The target is cell division protein ZapE from Gammaproteobacteria, possibly a single domain of it.

Target sequence: MTINHRRLPVRKKADNVIWMDFAVLFDGPRATSDYIELAEQYAVIIVSDLPVLNEESENPARRFLNFVDELYDQKVQLILSTDVALEKVYQGNTLKFEFVRVRSRLNEMQTPAYLAA

Starting antibody Fv, numbered sequentially along each chain: VH: QVQLVQSGGEVKKPGASVKVSCKASGYTLEHYFTSWVRQAPGQGLEWMGWIFGEVGFKKYAQKVQGRVSMTIDTHTSTANMELRSLRSDDTAVYYCAKSHLDFNTPPDESGEDVWGQGTTVTVSS VL: DVVMTQSPLSLPVTLGQPASISCRSSQSDPPLEFLGEFSWFQQRPGQSPRRLIYKVSNRASGVPDRFSGSGSGTDFTLKISRVEAEDVGVYYCMQDGSDTDTFGGGTKVEIK

All structures and binding effects here are model predictions, and experiments might show something different.

## Design 1: Light-chain position 32

With light-chain L32→Q in CDR-L1, the design ranks worse than the starting sequence. Leucine packs against target R7, and glutamine keeps that contact while adding a hydrogen bond from its own backbone. These contacts do not explain the decline. Leucine stays.

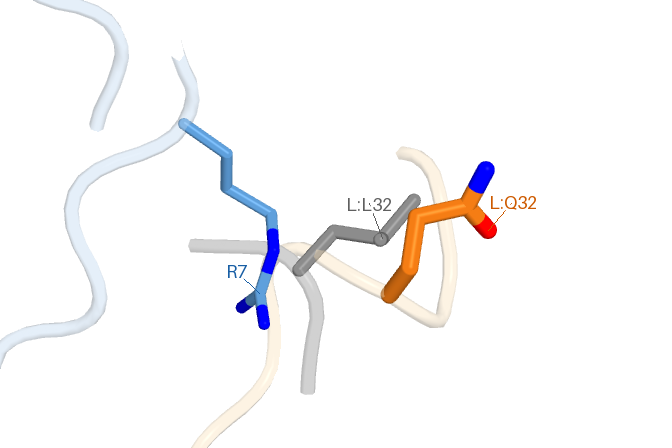
Light-chain L32→Q beside target R7, with the old side chain gray, the new one orange and target residues blue. The close-ups each come from a single predicted structure, whose polar contacts are dashed; only those that persist from model to model count as bonds in the text.

## Design 2: Heavy-chain position 103

Heavy-chain F103→W, in CDR-H3, is predicted to bind far more weakly. Phenylalanine lies against target W19, I46, S48, I79 and S81, a largely hydrophobic patch of strand residues. Tryptophan's larger ring may not fit there, but the model cannot place it reliably. The swap is dropped.

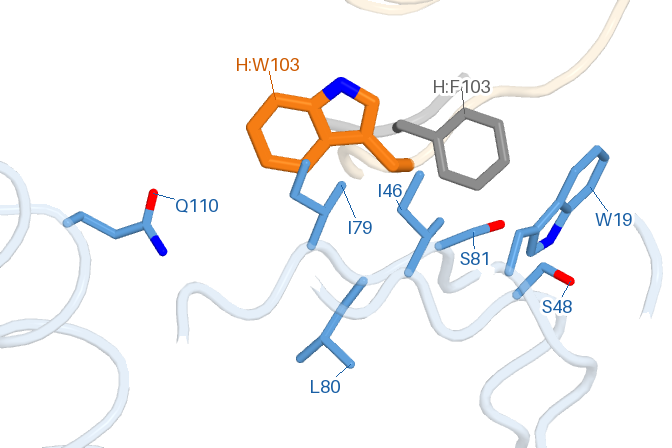
Heavy-chain F103→W with target W19, I46, I79 and neighbors.

## Design 3: Light-chain positions 32 and 35

Light-chain L32→E and L35→V together raise the predicted affinity. Glutamate only grazes target R7 and P9. Valine, replacing a leucine with no steady contact, packs on target P9, while its backbone hydrogen-bonds to V10's backbone and to R11. Light-chain E33 also reaches target M1, and light-chain D96 forms a salt bridge with target R11.

A smaller, β-branched residue may help CDR-L1 lie alongside this stretch, and added negative charge suits its arginines, but neither swap is tested alone. Both enter the parent sequence.

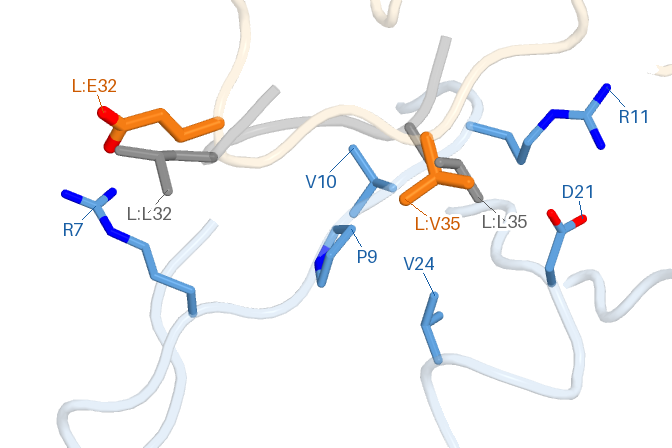
Light-chain L32→E and L35→V near target R7, P9, V10 and R11.

## Design 4: Heavy-chain position 103

On the updated parent sequence, heavy-chain F103→W ranks far worse. Phenylalanine here touches target L80 as well as its earlier partners, whereas tryptophan again has no dependable placement. The light-chain changes do not make it tolerable, and phenylalanine remains.

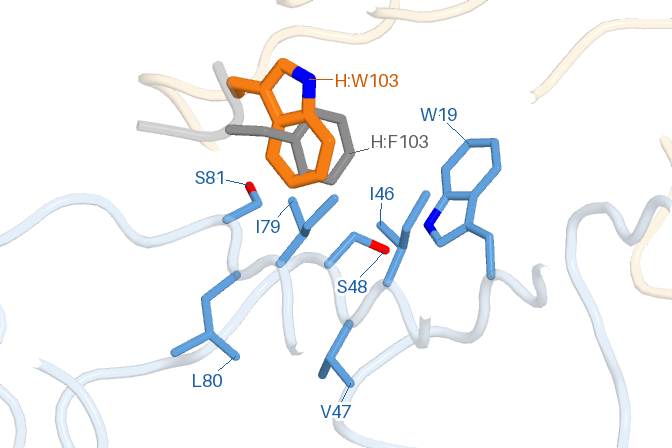
Heavy-chain F103→W among target W19, I46, I79, L80 and nearby residues.

## Design 5: Heavy-chain position 56

The design carrying heavy-chain G56→I, in CDR-H2, is predicted to bind more tightly. Glycine skims target D15 and isoleucine skims V17, so direct contact explains little. Nearby, heavy-chain E54 gains packing on target I79, and heavy-chain K59 leaves target A14. Replacing flexible glycine may favor a useful loop shape. I56 joins the parent sequence.

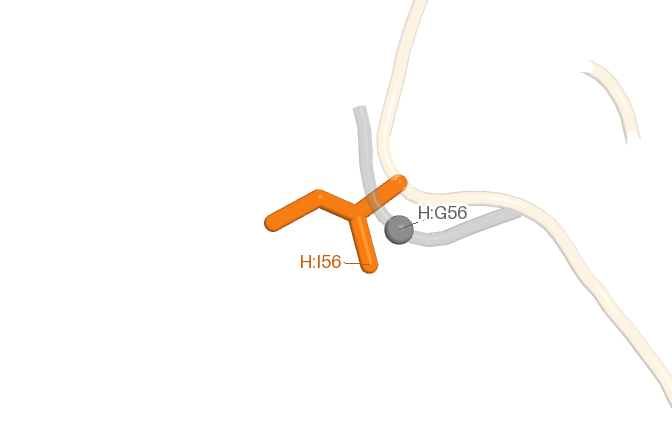
Heavy-chain G56→I, with no target residue close enough to be drawn.

## Design 6: Heavy-chain position 103

With I56 in place, heavy-chain F103→W gives a far lower predicted affinity. Tryptophan holds target I79 and L80 but gives up W19, I46, S48 and S81. The rest of CDR-H3 suffers too: heavy-chain D102 loses its backbone hydrogen bond to target S81, and heavy-chain T105 and P106 leave target L86 and A85. The bulkier ring seems to displace the loop, and it is rejected.

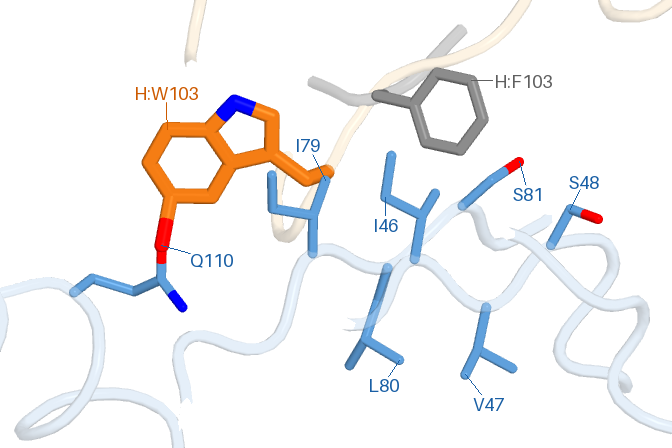
Heavy-chain F103→W alongside target I46, S48, I79, L80 and S81.

## Design 7: Heavy-chain positions 52 and 105

Combining heavy-chain F52→V and T105→L produces a design that ranks far worse. In the parent sequence, F52 covers target I46 and I79, and T105 rests on target L86. Neither replacement can be positioned with confidence. Valine could leave hydrophobic surface uncovered, or leucine could crowd CDR-H3, but their effects cannot be separated. Neither is kept.

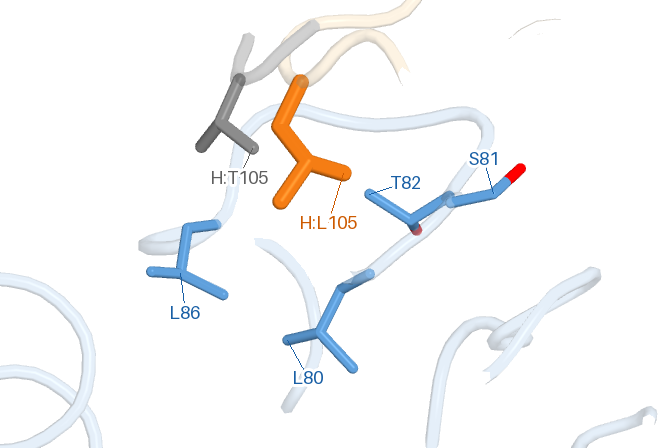
Heavy-chain T105→L near target L80, S81, T82 and L86.

## Design 8: Heavy-chain positions 102 and 103

Heavy-chain D102→N with F103→L is predicted to bind more weakly. Asparagine loses the backbone hydrogen bond to target S81, and leucine retains only target I46 from phenylalanine's broad footprint. New contacts, including a hydrogen bond from heavy-chain T105 to the backbone of target L80, apparently fail to compensate. Leucine may underfill the site that tryptophan overfills, although D102→N could share responsibility. The parent sequence stands.

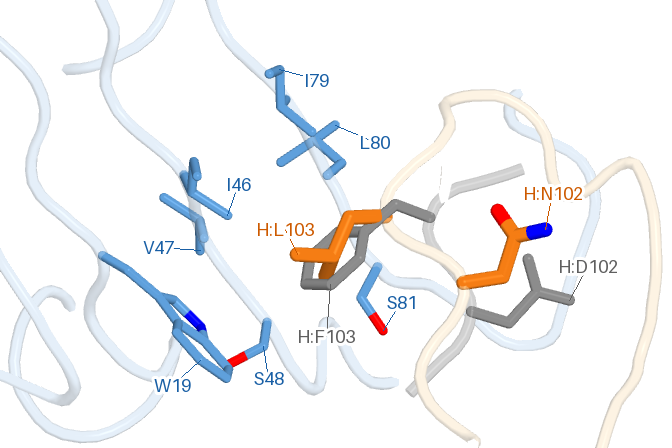
Heavy-chain D102→N and F103→L with target W19, I46, I79 and S81.

## Design 9: Light-chain positions 96 and 98

Predicted affinity is about the same after light-chain D96→E and S98→R in CDR-L3. Both original residues sit at the fringe of contact. The longer glutamate forms a salt bridge with target R11. Arginine packs on target V10 but brings positive charge close to K13, and light-chain F34 loses its packing on target V10. Gains and losses plausibly cancel, and the pair is set aside.

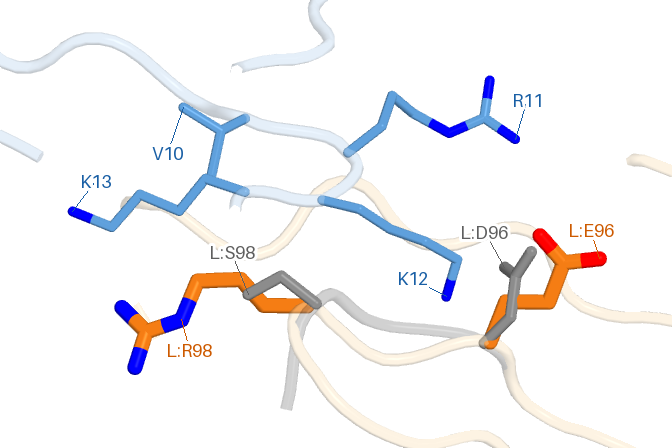
Light-chain D96→E and S98→R beside target V10, R11, K12 and K13.

## Design 10: Light-chain position 99

Light-chain D99→E ranks level with the parent sequence. Aspartate has no steady contact, and glutamate merely brushes target K13, whose backbone now pairs with that of light-chain S98. Extending the acid creates no salt bridge, which may be why little changes. D99 is retained.

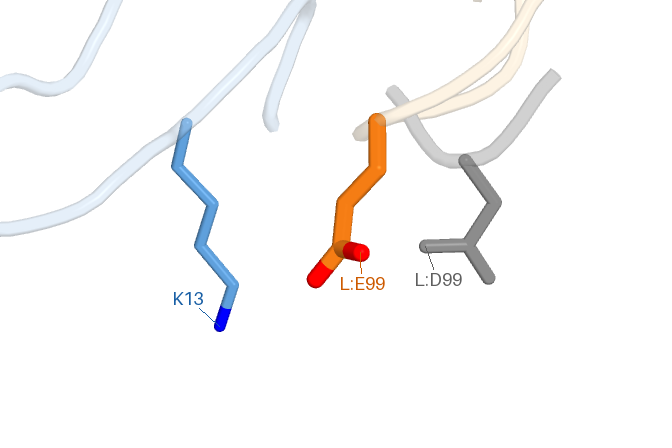
Light-chain D99→E next to target K13.

## Design 11: Heavy-chain position 33 and light-chain position 96

Heavy-chain F33→M, in CDR-H1, together with light-chain D96→E ranks far worse. Methionine still packs on target W19, though without an aromatic face. Glutamate makes no salt bridge this time, and light-chain K55 sits near the like-charged target R11. Since D96→E is tolerated in design 9, losing the ring is the likelier cause, but this pairing cannot establish that. Both swaps are discarded.

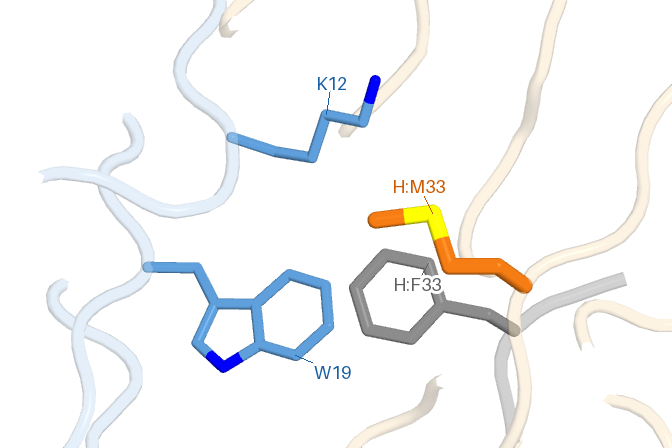
Heavy-chain F33→M with target K12 and W19.

## Design 12: Light-chain position 34

With light-chain F34→Y, predicted affinity is higher. Phenylalanine packs on target V10 and K13, whereas tyrosine packs on V10 and R11. In CDR-L3, the backbone of light-chain S98 gains a hydrogen bond to target K12, and light-chain D99 bonds to the backbone of target K13. A ring with a polar tip may better suit this charged stretch, although no bond from the hydroxyl itself appears. Y34 is carried forward.

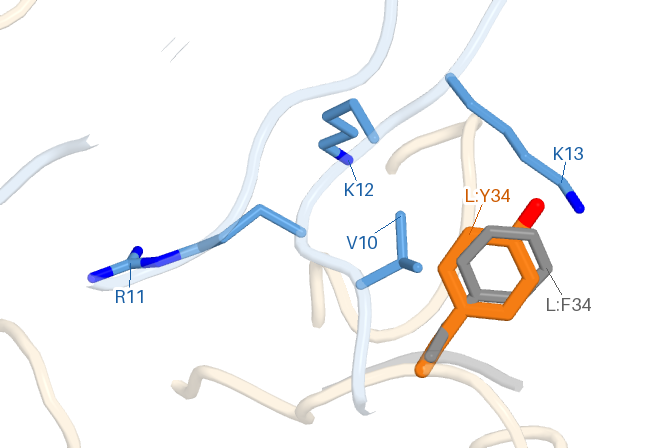
Light-chain F34→Y amid target V10, R11, K12 and K13.

## Design 13: Light-chain position 32

Light-chain E32→H is predicted to bind more weakly. In the current parent sequence, glutamate packs on target R7 and hydrogen-bonds to it through its own backbone. Histidine makes only glancing contact and removes a negative charge beside the arginine. Either loss could matter, and E32 stays.

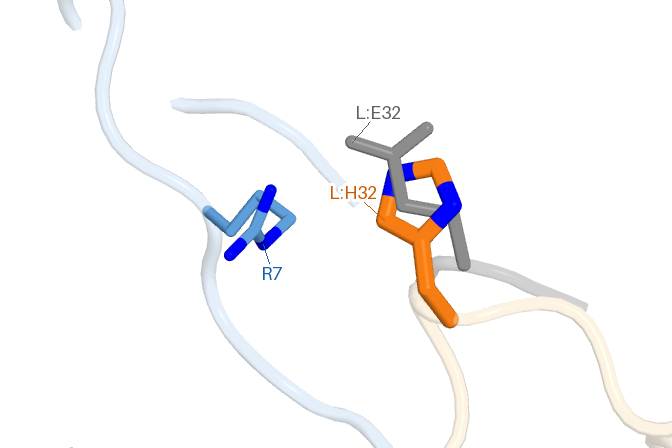
Light-chain E32→H beside target R7.

## Design 14: Heavy-chain position 33

For heavy-chain F33→P, predicted affinity is far lower. Proline loses phenylalanine's packing on target W19. Heavy-chain W50 picks up that contact, but heavy-chain F57 leaves it, heavy-chain V55 leaves target I79, and light-chain E33 loses its backbone pairing with target V10. Alongside the methionine result, this suggests that the aromatic ring helps organize the interface, though proline may also distort the backbone. F33 is preserved.

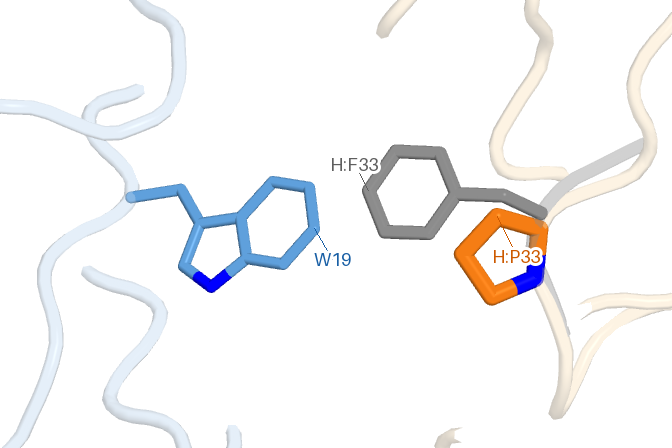
Heavy-chain F33→P near target W19.

## Design 15: Heavy-chain position 109 and light-chain position 32

Heavy-chain E109→N with light-chain E32→Y leaves the ranking essentially unchanged. Neither residue at heavy-chain 109 contacts the target steadily. Tyrosine reproduces glutamate's packing and backbone hydrogen bond with target R7, while light-chain Y34 loses its packing on target R11. Negative charge at light-chain 32 therefore seems dispensable in this combination. Neither swap is adopted.

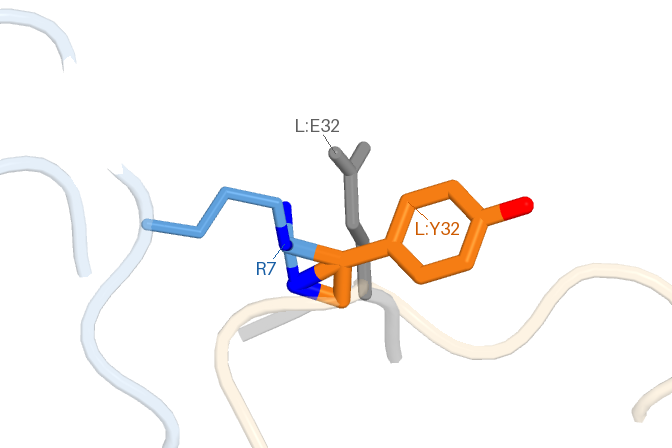
Light-chain E32→Y beside target R7.

## The resulting antibody

Design 12 is the best overall, combining heavy-chain G56→I with light-chain L32→E, F34→Y and L35→V. It ranks far better than the start, and its interface is predicted with confidence.

Final sequence: VH: QVQLVQSGGEVKKPGASVKVSCKASGYTLEHYFTSWVRQAPGQGLEWMGWIFGEVIFKKYAQKVQGRVSMTIDTHTSTANMELRSLRSDDTAVYYCAKSHLDFNTPPDESGEDVWGQGTTVTVSS VL: DVVMTQSPLSLPVTLGQPASISCRSSQSDPPEEYVGEFSWFQQRPGQSPRRLIYKVSNRASGVPDRFSGSGSGTDFTLKISRVEAEDVGVYYCMQDGSDTDTFGGGTKVEIK

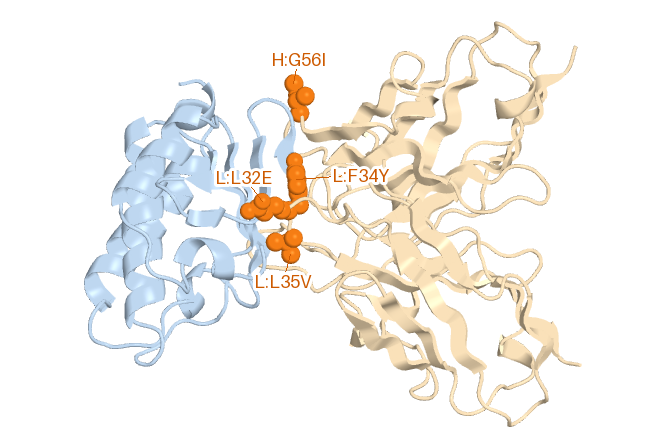
The final complex, with the target pale blue, the antibody pale orange and side chains that differ from the start as orange spheres.

## What the target wants

The predictions favor aromatic coverage of target W19, I46 and I79, supplied by heavy-chain F33, F52, F57 and F103. Phenylalanine is the best-supported choice at heavy-chain 33 and 103, where proline and tryptophan, respectively, are the clearest swaps to avoid. Paired swaps also caution against shrinking heavy-chain F52 or F103, or disturbing the CDR-H3 contacts with target S81 and L86. At heavy-chain 56, isoleucine is preferred to glycine.

Along the basic stretch from target R7 to K13, the predictions favor close packing and backbone hydrogen bonds, with tyrosine at light-chain 34 and valine at 35. Light-chain 32 accepts glutamate or tyrosine against target R7, while glutamine and histidine rank below the residues they replace. Light-chain E37 and D101 supply salt bridges to target R11 and K12, and light-chain K55 pairs with target D49. Lengthening the CDR-L3 acids brings no predicted gain in the designs tried, and an extra hydrogen bond or salt bridge does not by itself ensure a better rank.